User: Which surface of the target does this nanobody cover? The target is an ArsR family transcriptional regulator from the Terrabacteria group.

Target sequence: MNNQVPSLKEVDRLIHEPSRSIILAILNVIPKADFLYLQRETDLTKGNLTIHLSKLEDAGYIQIEKTYLEKRLLTVCKITNKGRKAFKTYLEQLKQFIDDTK

Starting nanobody: QVQLQESGGGLVQPGGSLRLSCAASGFTFSDYNMRWYRQAPGEEREFVAFITKSGDSTNYADSVKGRFTISRDNGKNTLYLQMNSLKPEDTAVYFCVAQLGFDDFSWGQGTQVTVSS

Predicted structure:
């Protein structure tokens, strides 16, 4: 029997959240992004963005680091290899879900 | 008061190995992600390695991947960096770094690693 209800129960619930999925999507294409850039692109409050970044870093999906830009020390975020792999898996699951619902 | 004390640096020949340690006190070590940075003479500080608070995930600068391994012992409040296949370009002061908040980075005093013939 091959009748199946479309499902997202297997997805990574850390990534399957509007703010965090958007953060990962941005970092997947932008090598390093500072806090203000991410805040503008996500339209999140400072507090909410900070919480989401902390959750993503605790899972190892992003890394927050100090780096120099034009001799200024800045705090930036980048996606890790673990994060890229997890996000790719998530996107494949969403694609399958969409295909199953057509 | 947060204290980070690095040790294990020294003079080593190219191809050699060193293991750095960082003793942490003044905060709950197991609650925080940890990092190593380094600074070569005349250069800016650069990222070397990262480890999550649980130790489940790590990340490395491209220049050290496959040669360096970051680890932690939360029972001993200690961070480690195993450095193998050392090259002259690894010569730097190495810093243990704790991120206590998004913009709140605490740095150790550093330990010198010199790779020379």
């Amino acid at each position: 029997m091959n009748n199946q209800v479309p499902s997202l129960k297997e997805v990574d619930r850390l990534i399957h959240e509007p703010s965090r999925s958007i953060i990962l999507a941005i970092l997947n294409v932008i090598p390093k992004a500072d806090f203000l850039y991410l805040q503008r692109e996500t339209d999140l409050t400072k507090g909410n963005l900070t919480i989401h970044l902390s959750k993503l870093e605790d899972a190892g999906y992003i890394q927050i680091e100090k780096t120099y830009l034009e001799k200024r020390l800045l705090t930036v975020c980048k996606i890790t290899n673990k994060g890229r792999k997890a996000f790719k898996t998530y996107l494949e699951q969403l694609k399958q879900f969409i295909d199953d619902t057509k | 008061q947060v204290q980070l004390q690095e040790s294990g640096g020294g003079l080593v020949q190219p191809g050699g190995s060193l293991r750095l340690s960082c003793a942490a006190s003044g905060f709950t070590f197991s609650d925080y992600n940890m990092r190593w940075y380094r600074q070569a003479p005349g250069e800016e500080r650069e990222f070397v390695a990262f480890i999550t608070k649980s130790g489940d995930s790590t990340n490395y600068a491209d220049s050290v991947k496959g040669r360096f391994t970051i680890s932690r012992d939360n029972g001993k409040n200690t961070l480690y960096l195993q450095m193998n296949s050392l090259k002259p370009e690894d010569t730097a002061v190495y810093f243990c770094v704790a991120q206590l908040g998004f913009d709140d980075f605490s740095w150790g005093q550093g330990t010198q690693v010199t790779v020379s013939s």

Model: It covers a helical face carrying the target's acidic Glu57 and Asp58, and the neighboring strands around Ile64, Lys66 and Thr75. The binder's CDR1 and CDR2 meet the acidic pair, while CDR3 and several framework residues lie along the strands. Numbering is sequential along each chain, with no antibody scheme applied.

All structures and outcomes here are computed, and none has been measured. Each variant is compared with the reference, the best design so far, which is initially the starting nanobody.

User: What does F50Y+F102V+F105Y do?

Model: Predicted binding is reduced, and the variant has no reliable placement on the target. In the reference, binder Phe50 in CDR2 rests on target Glu57 and Gln63. In CDR3, Phe102 touches target Phe35, Leu53, Ile64 and Thr75, and Phe105 lies along target Ile64, Glu65 and Lys66. Shrinking one ring and adding hydroxyls to two others may upset this packing, but the effects cannot be separated.

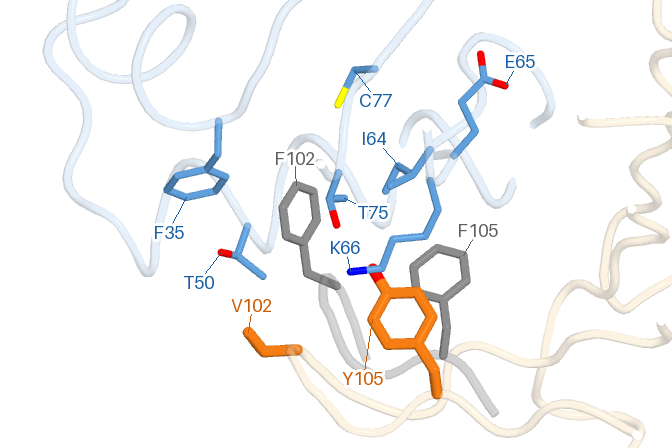
F102V and F105Y, laid onto the earlier design's pose near target Phe35, Ile64 and Lys66, with old side chains gray, new ones orange and target residues blue. In every panel, a dashed line is a polar contact in that particular model; the text goes by what most predictions agree on, which may be fewer bonds.

User: How about S57T+Q99Y+F102Y?

Model: Predicted binding is improved, and this variant becomes the reference. In CDR3, Gln99 packs against target Ile64, whereas the broader Tyr99 also reaches target Thr75. Binder Tyr102 trades the phenylalanine's contacts for packing on target Lys46 and a hydrogen bond from its own backbone to target Thr50. In CDR2, Ser57 only grazes the target and Thr57 makes no lasting contact.

Elsewhere, binder Thr52 gains target Asp58 and binder Phe105 gains target Thr75, while binder Phe50 leaves target Gln63. The credit belongs to the three mutations as a set.

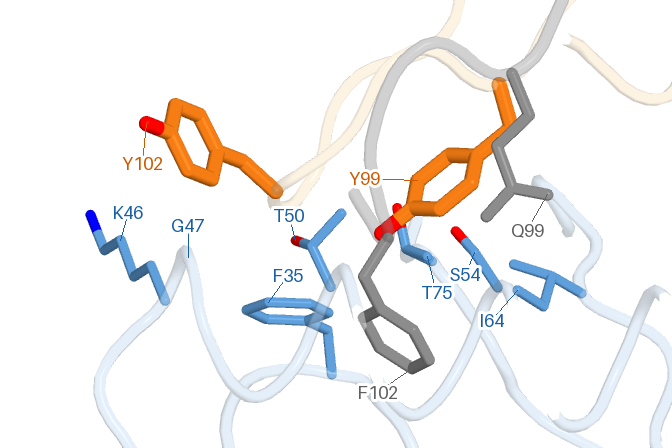
F102Y and Q99Y near target Lys46, Thr50, Ile64 and Thr75, with the old binder laid onto the new pose.

User: And D31S, in CDR1?

Model: It is predicted to be tolerated, with no real gain, so the reference stays. Neither aspartate nor serine here keeps contact with the target, which probably explains why the charge matters so little.

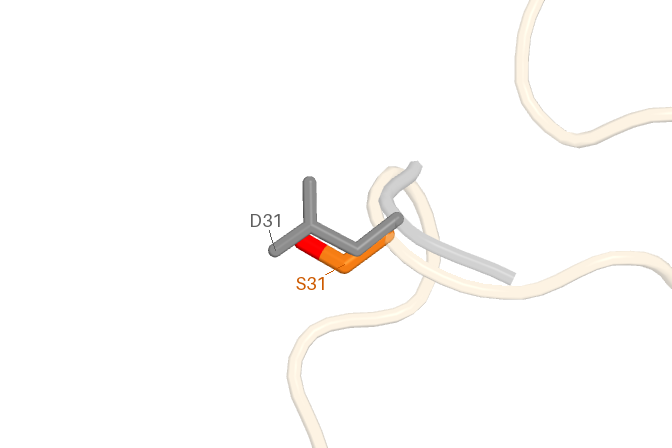
D31S, with no target residue close enough to be drawn.

User: What happens with G101N+D103Q+F105N, all in CDR3?

Model: Predicted binding is greatly reduced, and no dependable complex emerges. Binder Gly101 only brushes target Thr50, but Asp103 forms a salt bridge with target Lys66 and hydrogen bonds with target Thr75, and Phe105 covers target residues 64 to 66 and Thr75. Losing the ring is a plausible cause, though any of the three mutations could contribute.

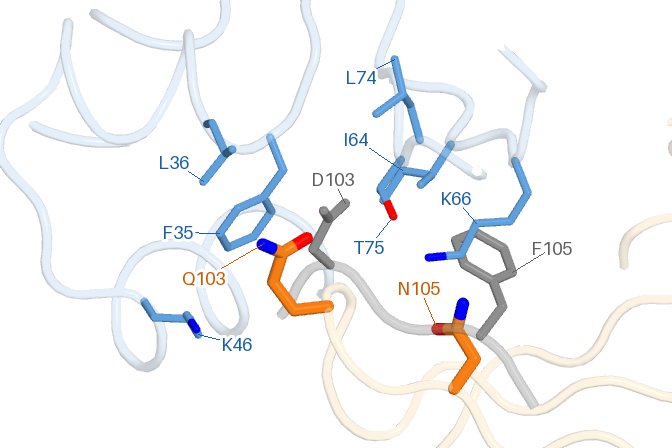
D103Q and F105N near target Ile64, Lys66 and Thr75.

User: What about F105W?

Model: This mutation is predicted to be highly advantageous, and it joins the reference. Binder Trp105 keeps the phenylalanine's packing on target Ile64, Glu65, Lys66 and Thr75, and adds a hydrogen bond to that threonine. The indole offers a wider flat face and an NH donor, which likely suit this mix of nonpolar surface and polar groups. Binder Phe47, in the framework, loses touch with target Gln63.

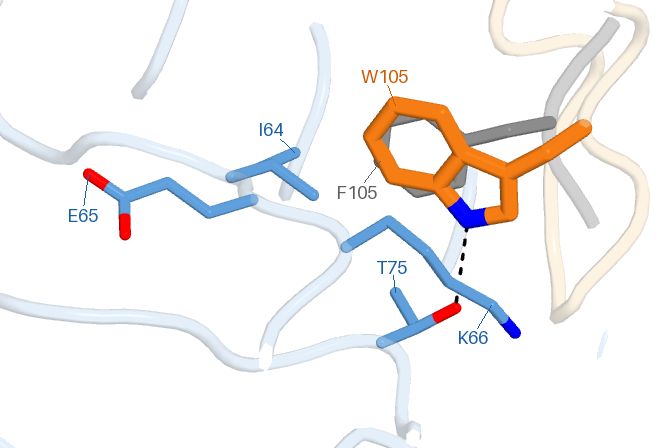
F105W beside target Ile64, Glu65, Lys66 and Thr75.

User: How does N59E+D103T+W105L fare?

Model: The combination is predicted to be severely damaging and has no trustworthy pose. Binder Asn59 in CDR2 has only a glancing contact with target Gln63. The other two mutations remove Asp103's charge, paired with target Lys66, and Trp105's ring, spread over the strands. These look like the greater losses, but this variant cannot apportion blame.

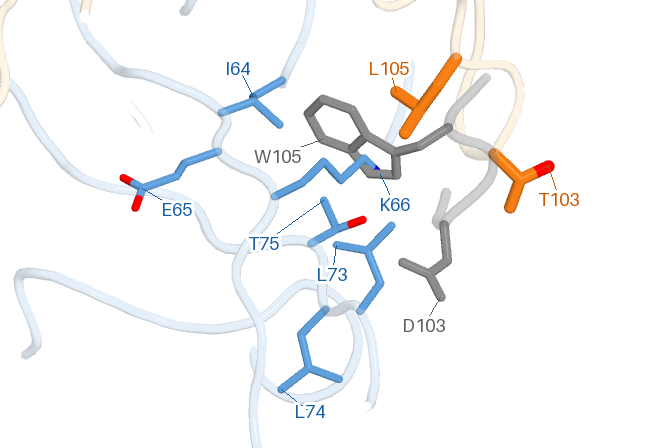
W105L and D103T near target Ile64, Lys66 and Thr75.

User: Does W105E change anything?

Model: Predicted binding is sharply reduced, with no settled placement. Glutamate could in principle pair with target Lys66, but it lacks the tryptophan's broad face and would bring a negative charge near target Ile64 and Glu65. The lost packing probably outweighs any attraction.

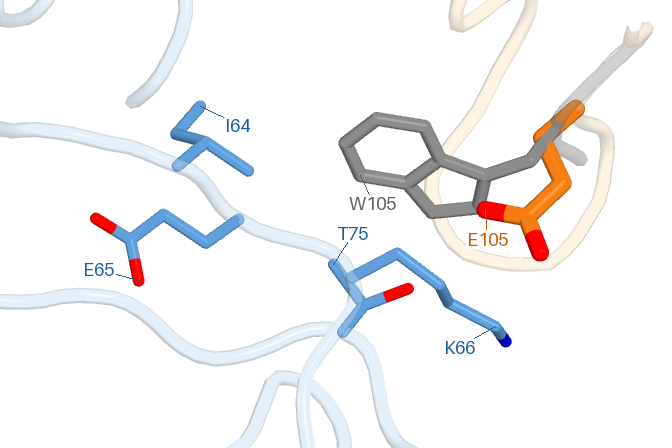
W105E, laid onto the earlier design's pose beside target Ile64, Glu65, Lys66 and Thr75.

User: What is the effect of Y99I?

Model: It is predicted to be very damaging, and the variant does not dock convincingly. Binder Tyr99 spans target Ile64 and Thr75. Isoleucine is hydrophobic, but it is shorter and branches near the backbone. Since the starting design docks with glutamine here, reach and shape may matter more than hydrophobicity alone.

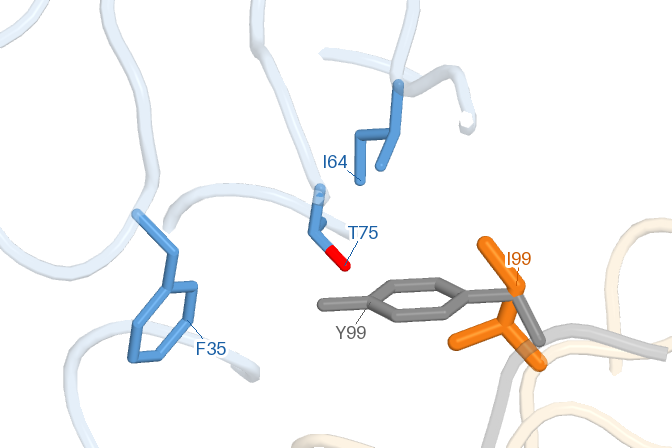
Y99I near target Phe35, Ile64 and Thr75.

User: And W105L by itself?

Model: Predicted binding is again much reduced, without a reliable pose. Leucine is nonpolar, yet it offers neither a flat ring to lay on target residues 64 to 66 nor a donor for target Thr75. Phenylalanine also lacks that donor and still docks, so the ring appears to be the more basic need. This mutation alone could account for the result of N59E+D103T+W105L.

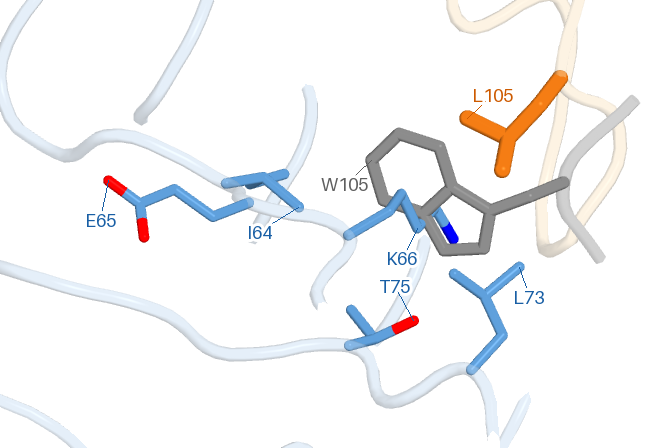
W105L beside target Ile64, Glu65, Lys66 and Thr75.

User: What does D103N do?

Model: Predicted binding is essentially unchanged, and the reference keeps Asp103. Asparagine replaces the salt bridge to target Lys66 with a hydrogen bond and preserves the bond to target Thr75. The two side chains are nearly the same shape, suggesting that well-placed polar groups count for more here than charge.

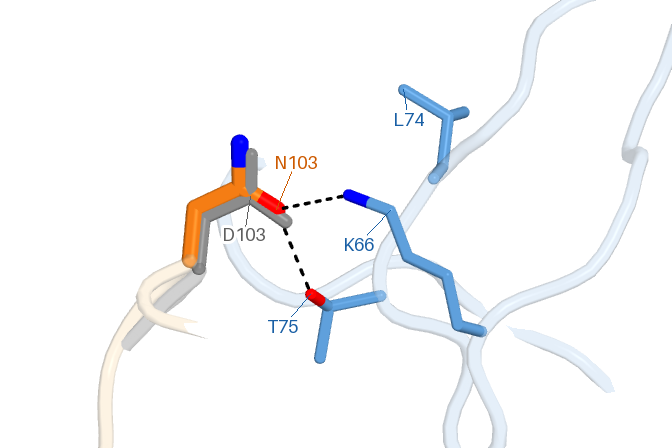
D103N near target Lys66, Leu74 and Thr75.

User: How does F50Y do on its own?

Model: It is predicted to be damaging. Binder Tyr50 still packs on target Glu57, as the phenylalanine does, and even adds a hydrogen bond to that residue's backbone. The contacts do not explain the decline, though taking a hydroxyl out of water can cost more than a new bond repays.

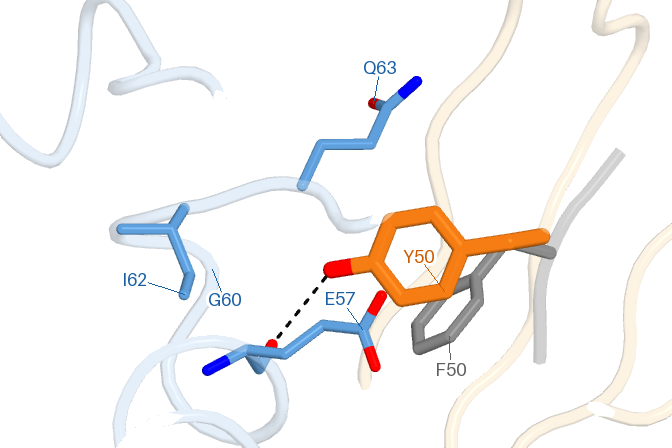
F50Y near target Glu57, Gly60 and Gln63.

User: What about T52S, in CDR2?

Model: Predicted binding is improved, and the mutation is carried into the reference. Threonine and serine here both just skim target Asp58. The difference appears nearby, where binder Thr57 gains a hydrogen bond to the backbone of target Asp58. Removing a methyl group may let the loop settle into a better position.

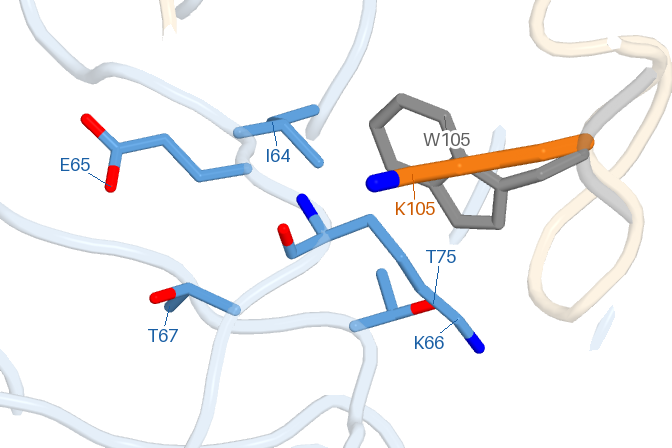
W105K, laid onto the earlier design's pose beside target Ile64, Glu65, Lys66 and Thr75.

User: That leaves out W105K, which comes just before T52S. How does it compare with the reference of that point?

Model: Predicted binding is greatly reduced, with no credible docking, so it is not kept and T52S is made on the Trp105 design. Lysine gives up the indole's packing on the target strands and would put a positive charge beside target Lys66. With leucine and glutamate also faring badly, the missing ring is the likeliest shared cause. The step from that Trp105 design to T52S changes only the small CDR2 side chain beside target Asp58.

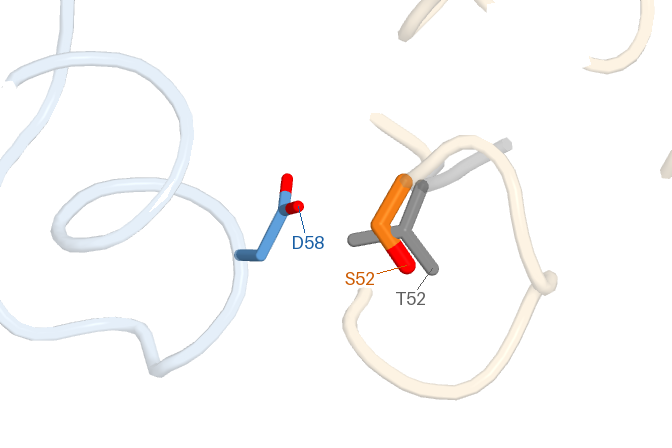
T52S beside target Asp58.

User: With Ser52 in place, what does T57S do?

Model: This return to serine is predicted to be damaging. Binder Thr57's hydrogen bond to the backbone of target Asp58 gives way to faint contact with target Asp58 and Gly60. Both side chains have a hydroxyl, so threonine's branching may help hold the bonding geometry.

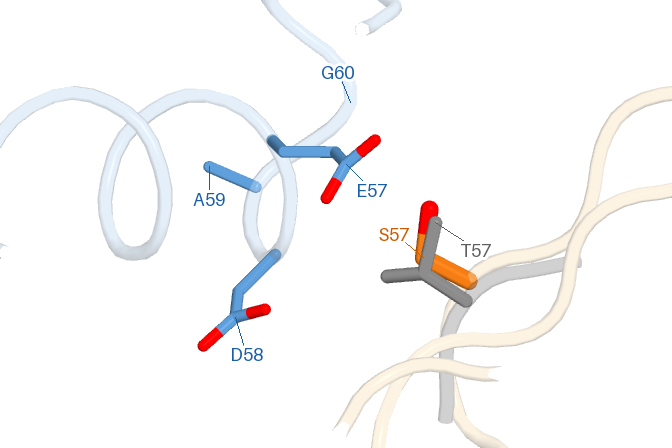
T57S near target Asp58, Ala59 and Gly60.

User: And Y102T?

Model: Predicted binding is reduced. In the current reference, binder Tyr102 packs on target Phe35, Leu36 and Lys46, and its backbone hydrogen bonds to target Thr50 and Thr75. Threonine loses the contact with Leu36 and the bond to Thr75 but retains the rest. The smaller side chain probably fills this site less completely.

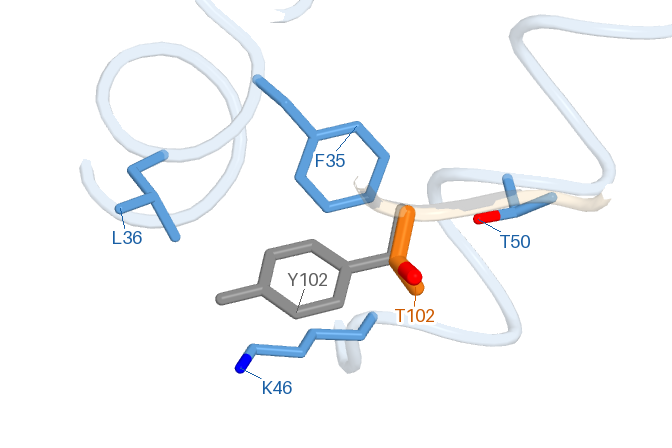
Y102T near target Phe35, Leu36, Lys46 and Thr50.

User: What comes of G101N alone?

Model: It is predicted to be damaging. Both glycine and asparagine only brush target Thr50, so the contacts offer no explanation. Glycine may permit a CDR3 backbone shape that is harder to adopt with a side chain.

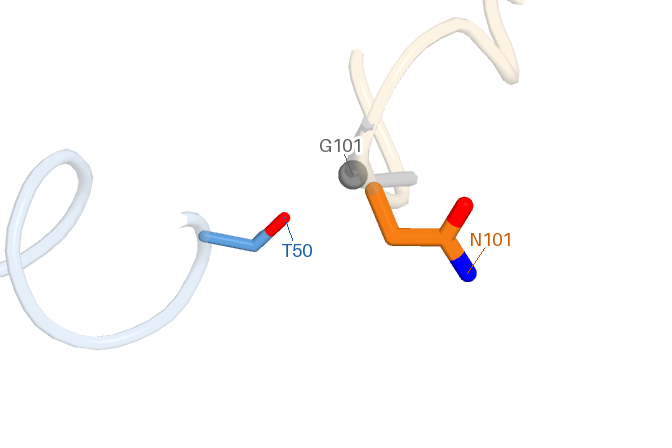
G101N beside target Thr50.

User: How about Y99D?

Model: Predicted binding is strongly reduced. The tyrosine's packing on target Ile64 and Thr75 disappears, and binder Asp99 sits close to the like charge of target Glu57. Binder Tyr102 gains packing on target Thr75 but loses target Leu36 and its backbone bond to target Thr50, while binder Asp103 loses its salt bridge to target Lys66. Repulsion and lost packing likely combine to unsettle the loop.

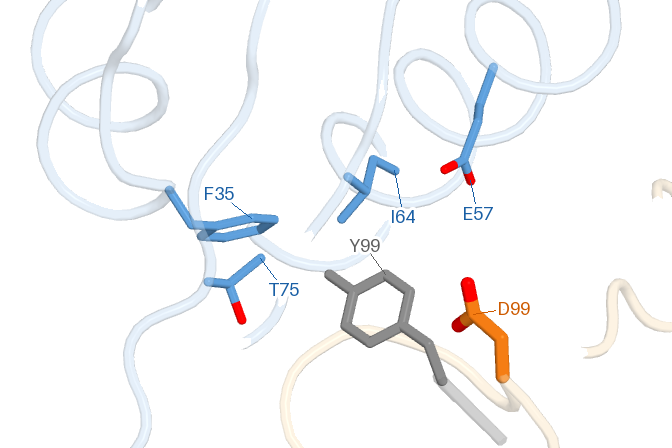
Y99D near target Phe35, Glu57, Ile64 and Thr75.

User: Which design is best overall, and what does this target want from a binder?

Model: The best carries T52S+S57T+Q99Y+F102Y+F105W. Its predicted binding is greatly improved over the start, and its modelled interface is well defined.

Final nanobody: QVQLQESGGGLVQPGGSLRLSCAASGFTFSDYNMRWYRQAPGEEREFVAFISKSGDTTNYADSVKGRFTISRDNGKNTLYLQMNSLKPEDTAVYFCVAYLGYDDWSWGQGTQVTVSS

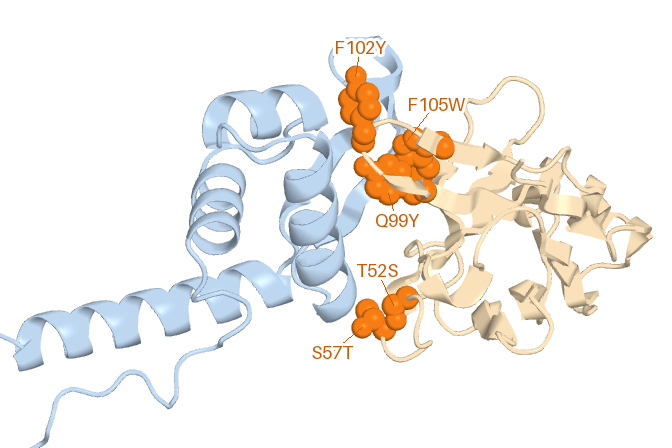
The whole final complex, with the target pale blue, the binder pale orange and side chains that differ from the start as orange spheres.

The predictions favor an aromatic CDR3. Binder Trp105 lies across target Ile64, Glu65, Lys66 and Thr75, binder Tyr99 covers target Ile64 and Thr75, and binder Tyr102 meets target Phe35, Leu36 and Lys46. Binder position 103 takes aspartate or asparagine to bond with target Lys66 and Thr75, and position 101 does better as glycine.

Around the target's acidic Glu57 and Asp58, the predictions favor binder Phe50, a small Ser52 and a hydrogen-bonding Thr57. Binder Asn33, Arg35 and Lys53 supply polar and positive partners for that pair, while framework Tyr37, Glu44 and Trp107 meet target Lys66 and Tyr68, although no variant tests these six binder residues.

In the binder, the predictions argue against nonaromatic side chains at 105, isoleucine or a negative charge at 99, shrinking 102 and adding a hydroxyl at 50.